Shaping a minibinder for a Priestia SMI1/KNR4 protein

A tyrosine set among acidic residues marks the binding site on this target, an SMI1/KNR4 family protein from Priestia. Its partner here is a minibinder of 79 residues. All structures and outcomes below are a model's predictions, untested by experiment.

Target sequence: MNIEIKNNSKPANLQEIQSFEEEWNIELPDDYKEFLLKTNGGNPTIRRFQTLDKKITSSLTSILPFTREVHKNVQNVFLAFHSNHIIPDNFLIIGEDPIDNKICLSLSGEDAGAVYYWSLDMEDIYEEEYEPSNTHFSLISYSFEDFIKSLKDK

Starting binder: VSESDLPPEERERVAAIVAATFREVFRAAGPEGTSAELIEAFFRVAREKGLSEAGLVIGYQQLLILLPSIEAKFRARAQ

A model of the two together, with the target as the first chain:
């Protein structure tokens, strides 16, 4: 990755990542796993992005670490959002913008590995019949690596 | 106590009860619930469902992760 990231965690442990994948029967994209094994989260200093359709511009405030040393980590965020049926099963939250909307990776299907912007403030999670849906997911990039390369100052 | 500290079978059972608890908590608090009201609702509903001490810790840890997103959504709608 070619950008400066501050406050990153120690490189993740591959066996721990594999255990997480096995526990949830998911497969993380290889380029994202490579990032976790090297940089493992943090705060990018160059952080602006735009969705592919150019309708949304935001900032990648933080990338979640895969580590037991930090409570707000990939594993705990996954558990909280998936076990409570707030996010569709095929998305992994990997990051956040300034207003706590989420940056997500698609884990399966024809768009596996793609990066999406999820506007959580558009979801009615308090409603009795709430079901997670793709309605408020906007494509940013076709891969994690391309997403990181696309980050800009402005 | 975290969910990963439990045997796999117990984790599945606790997770199911926690998820059912949150479904009712979200209904009880509604779209105008504050963080304090969500926390109160969580413990009230969790007690009604008989959630164990380990389940209470796990559920509360999840609630703390969820609160920033939920609170921002509730405040936006209340305005």

Each step mutates the working design, meaning the best binder so far, and is judged against it.

Step 1 is E3H + L66R, and computed binding goes down sharply. Originally, the binder's loop residue Glu3 rests on target Leu79, while Leu66 in helix 3 sits against the target's Ala80, Phe81 and Ile86. The variant cannot be placed reliably, perhaps because charged arginine suits that oily patch poorly.

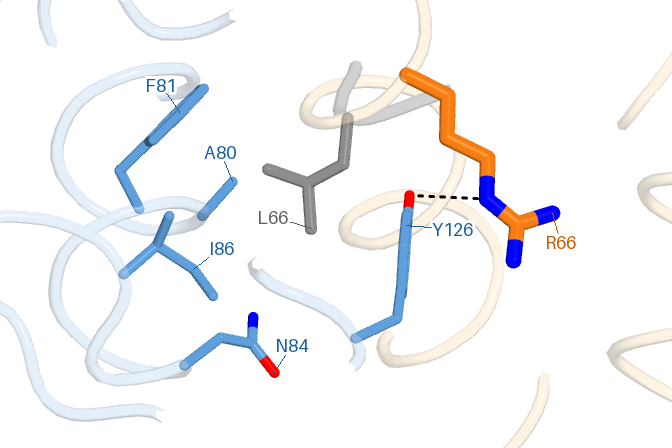
L66R, with the old side chain gray, the new one orange, and target residues including Ala80, Phe81 and Ile86 blue. These views use one predicted model apiece and draw its polar contacts as dashes; the text counts only contacts that most of the models share.

Step 2, Q61E + L66Q, is expected to reduce affinity. Binder position 61, also in helix 3, still meets target His71. The polar glutamine at 66 keeps target Phe81 and hydrogen-bonds to Tyr126, but gives up Ala80 and Ile86, probably a poor trade.

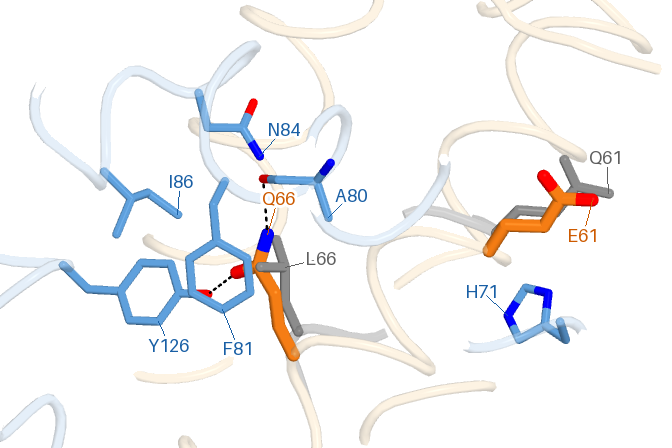
Q61E + L66Q near target His71, Phe81 and Tyr126.

With E3M + F26Y in step 3, computed binding goes down. Binder position 3 stays on target Leu79, and position 26 in helix 1 stays on target Tyr126, so the contacts leave the drop unexplained.

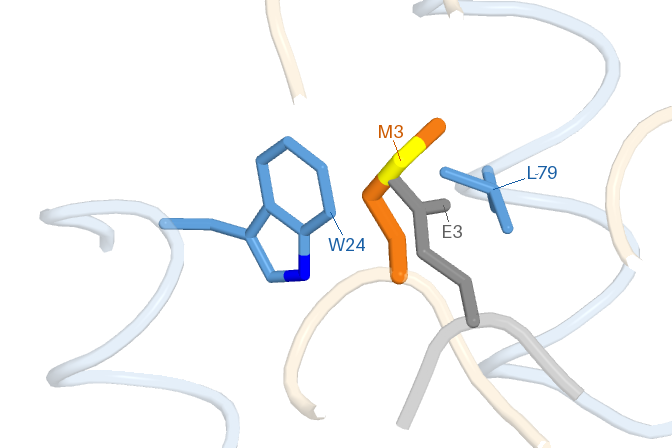
E3M beside target Trp24 and Leu79.

Step 4, G30W + L66S + F74M, is far less likely to bind, by the model, and yields no dependable complex. Neither Gly30 nor Phe74 of the binder had a stable target contact, so suspicion falls on serine, which seems too small and polar to replace Leu66.

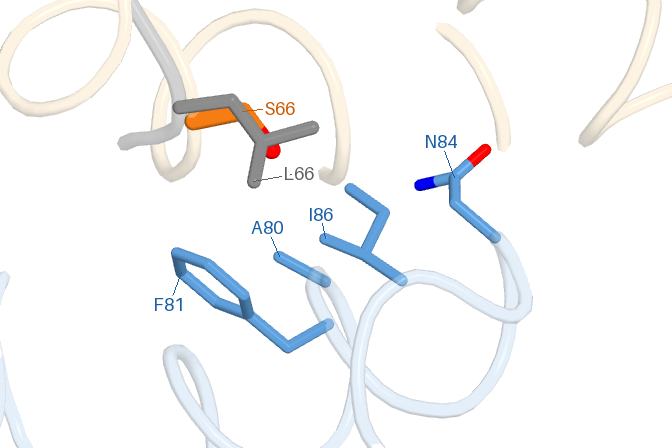
L66S with target Ala80, Phe81, Asn84 and Ile86.

In step 5, F26Y + L66R sends computed binding steeply down. The binder's contacts with target Tyr126 and the Phe81 patch give way to an uncertain placement. Every polar replacement of binder Leu66 has fared worse, although none was made alone.

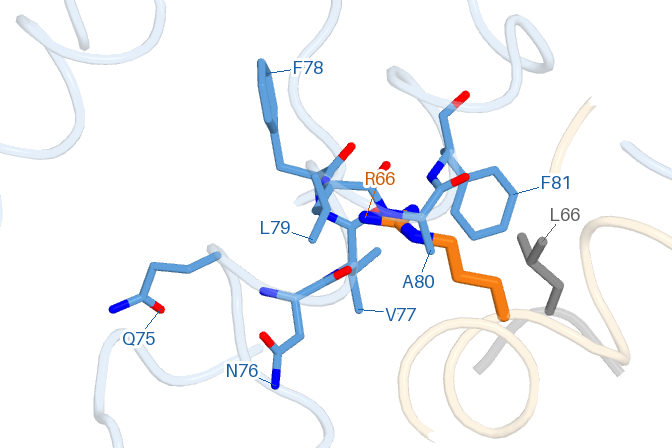
L66R, overlaid on the earlier design's pose, beside target residues Gln75 through Phe81.

Step 6 brings S69M + I70S, which is expected to reduce affinity. In helix 3, methionine loses the side-chain hydrogen bond from binder Ser69 to target Asp100, keeping the backbone one and reaching the target's Phe81, Leu120 and Met122. Binder Ser70 adds a hydrogen bond to target Tyr126. Extra contacts evidently need not mean a better fit.

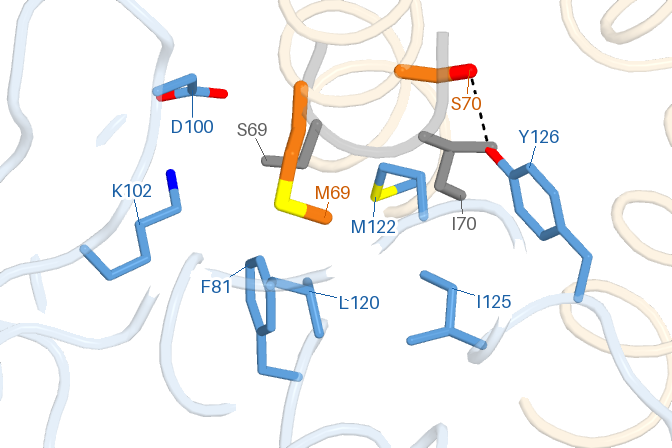
S69M + I70S among target Phe81, Asp100, Met122 and Tyr126.

Step 7 is I65V alone, and computed binding goes down. Binder Ile65, in helix 3, lies against the target's His71, Asn76, Val77 and Ala80. Valine, one carbon shorter, no longer reaches Asn76, suggesting that this spot needs the fuller side chain.

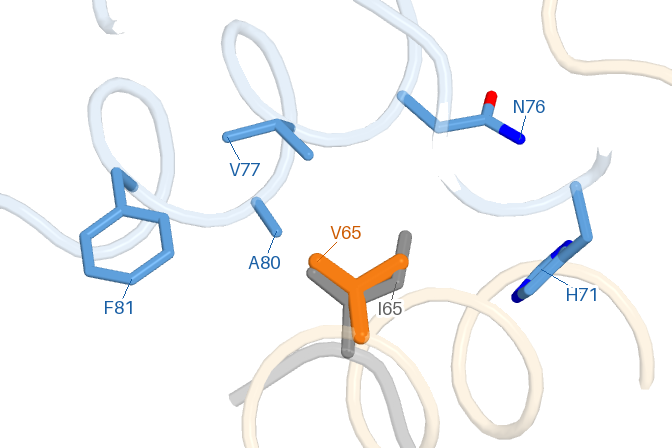
I65V with target His71, Asn76, Val77 and Ala80.

V18S + R77M, step 8, leaves the design less likely to bind, by the model. Binder position 18 grazes target Asn84 either way. Binder Arg77 had brushed the target's Glu123 and Tyr126, whereas methionine makes no lasting contact. Removing a positive charge near an acidic residue may be the cost.

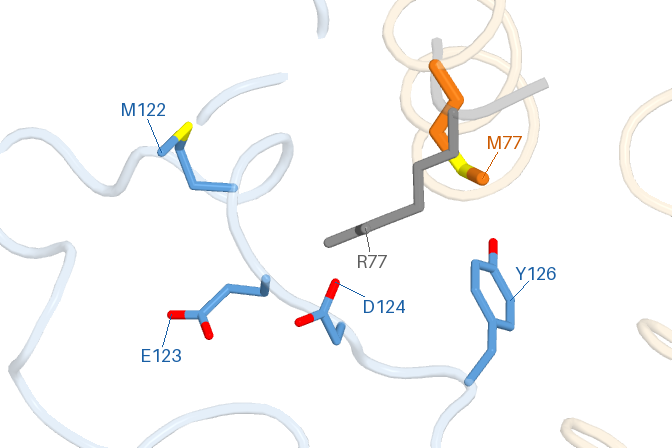
R77M near target Met122, Glu123, Asp124 and Tyr126.

Step 9, E3Y + S4A + P68D, is expected to enhance affinity greatly. The broad ring of binder Tyr3 keeps target Leu79 and adds Glu23 and Trp24, while position 4 stays out of contact. In helix 3, where proline only skimmed target Asp100, Asp68 forms a salt bridge with target Lys72, despite the nearby negative charges of Glu96 and Asp100.

Elsewhere, binder Phe26, Ile70 and Ala72 gain contact with target Ile125, Met122 and Asp100 respectively, and binder Ser69 loses its backbone hydrogen bond. The ring, the salt bridge and the removal of a proline from a helix could all contribute. This becomes the working design.

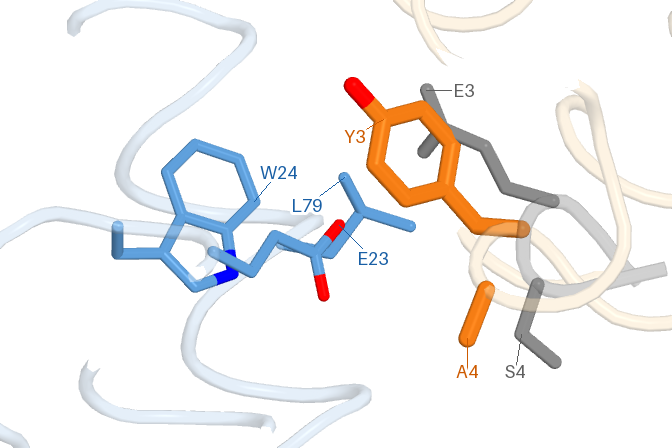
E3Y + S4A beside target Glu23, Trp24 and Leu79.

With S2N + F26V + R27V in step 10, computed binding goes far down. Binder Asn2 settles against target Arg68, but Val26 holds only target Tyr126, losing Ile125, and Val27 drops arginine's light contact with target Glu128. The smaller side chains probably cover this stretch less well.

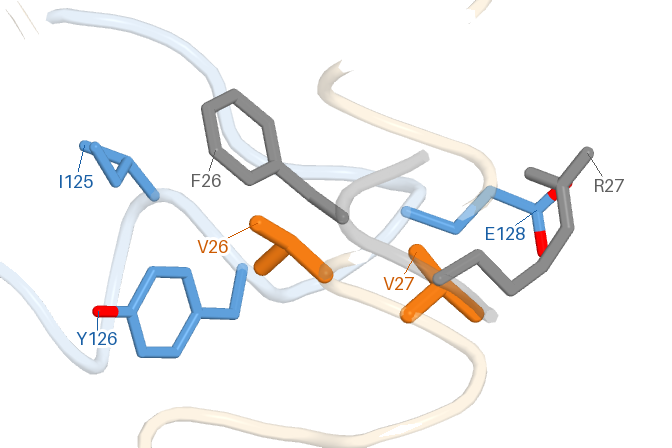
F26V + R27V facing target Ile125, Tyr126 and Glu128.

Step 11, F22I + A76R, is less likely to bind, by the model. Binder position 22 in helix 1 still meets target Asn84. In helix 3, arginine loses the contact Ala76 made with target Ile99, perhaps because a long, charged chain fits badly there.

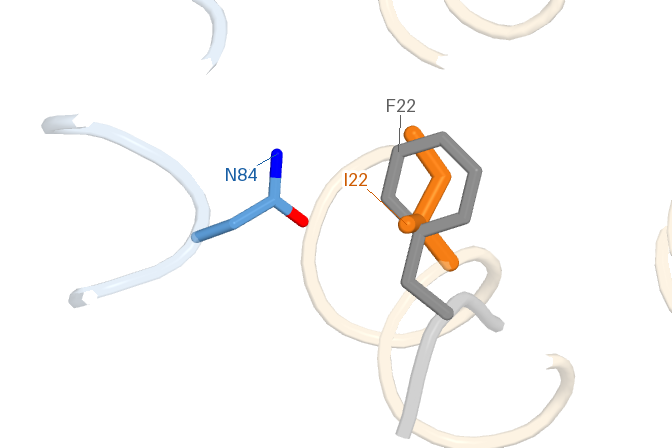
F22I beside target Asn84.

Step 12 is F74R alone, and computed binding goes up. This helix 3 phenylalanine had no regular target partner, and arginine only grazes target Tyr126, so the benefit may be indirect. Binder Arg27 and Lys73 gain contact with target Glu128 and Asp100 respectively, while links to the target's Trp24 and Ser83 and a salt bridge to its Glu23 lapse. The working design takes up the mutation.

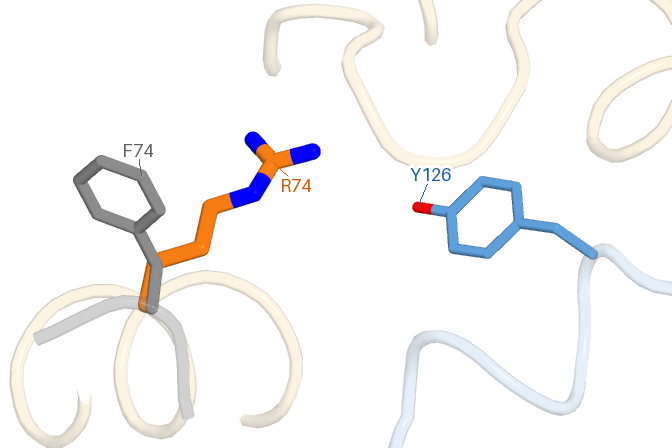
F74R near target Tyr126.

In step 13, R27N + S69E + R77T is expected to reduce affinity greatly. Binder Ser69 had hydrogen-bonded to target Asp100 and Lys102. Glutamate forms salt bridges with the target's Lys72 and Lys102, but sits near its acidic Glu96 and Asp100, and binder Asp68 loses its own bridge. Binder Thr77 forfeits arginine's salt bridges to target Asp121 and Glu123, while Asn27 keeps target Glu128. Poorer charge matching is a plausible cause.

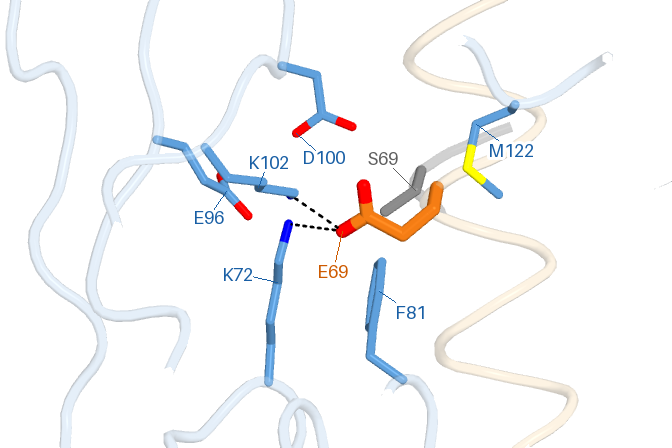
S69E among target Lys72, Glu96, Asp100 and Lys102.

Step 14 combines A19Y + F26L + S69I, and computed binding goes down sharply. Binder Tyr19, in helix 1, lies against target Asn84 and Ile86, but Leu26 loses target Ile125. Binder Ile69 swaps serine's side-chain hydrogen bonds for wider packing and a backbone bond to target Asp100, again hinting that bulk is unwelcome here.

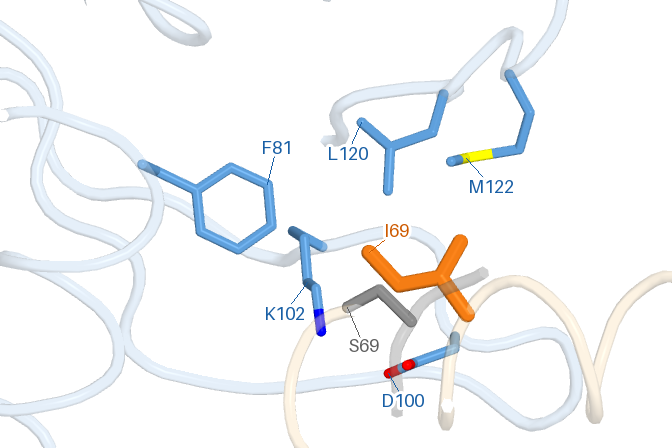
S69I with target Phe81, Asp100, Lys102 and Met122.

R23F + Q61N + A72Y, step 15, is much less likely to bind, by the model. Binder position 23 stays peripheral, and Asn61 leans on target His71. Binder Tyr72 spreads from target Asp100 onto Pro98 and Ile99, hydrogen-bonding to the Pro98 backbone. Its neighbours Lys73 and Ala76 lose their packing on that loop, so the ring may crowd them out.

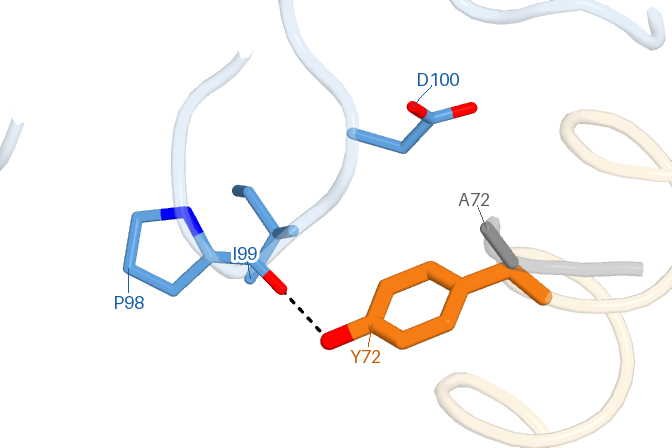
A72Y against target Pro98, Ile99 and Asp100.

Step 16, S2I + A15S, is expected to enhance affinity. Previously out of contact, binder positions 2 and 15 now lightly touch target Arg68 and Ser83 respectively. Binder Tyr3 regains target Trp24, Arg11 its salt bridge to target Glu23, and Gln62 its hydrogen bond to target Ser83, which may matter more than the direct contacts. Both mutations are kept.

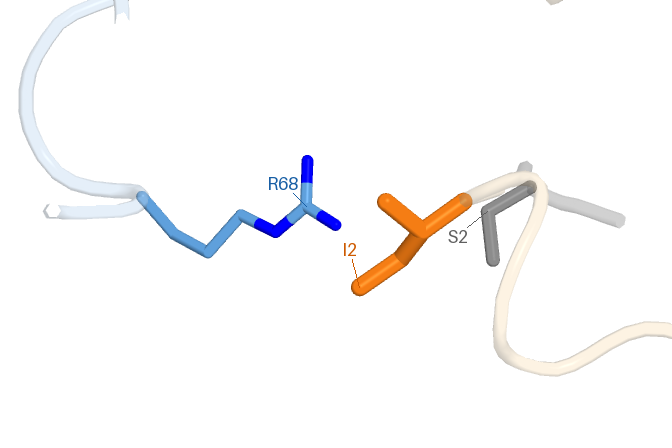
S2I beside target Arg68.

The best design of the series carries S2I + E3Y + S4A + A15S + P68D + F74R. It is predicted to bind far better than the start, with a confidently modelled interface.

Final binder: VIYADLPPEERERVSAIVAATFREVFRAAGPEGTSAELIEAFFRVAREKGLSEAGLVIGYQQLLILLDSIEAKRRARAQ

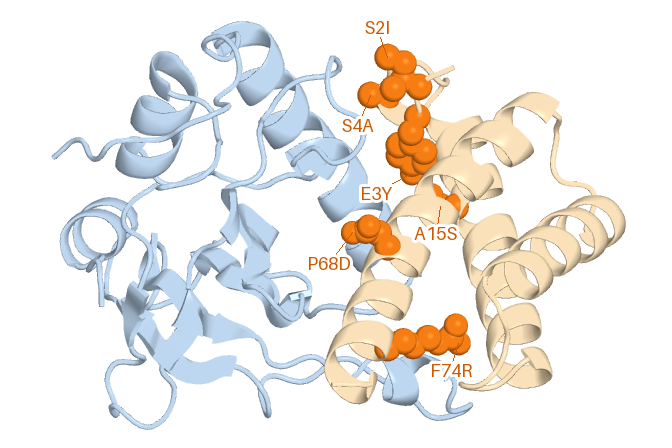
The whole final complex, with the target pale blue, the binder pale orange, and side chains that differ from the start as orange spheres.

For this target, the predictions favor an interface built on the binder's helix 3, with full-sized hydrophobic side chains at 65 and 66 against target Ala80 and Phe81, and Gln62 hydrogen-bonding to target Ser83 and Asn84. They favor small residues at binder positions 69, 72 and 76, facing target Ile99 and Asp100, with serine at 69 supplying hydrogen bonds. Charges pair up, binder Asp68 with target Lys72 and binder Arg77 with target Asp121 and Glu123, and arginine outranks phenylalanine at binder position 74. Outside that helix, the preferred designs place aromatic Tyr3 on target Trp24 and Leu79, and Phe26 on target Ile125 and Tyr126.

The predictions disfavor a binder with a polar residue at 66, a shorter one at 65, bulk at 69, 72 or 76, or a replacement for Phe26 or Arg77. Only I65V and F74R were tried alone, so the other preferences are inferred from contacts and combined mutations.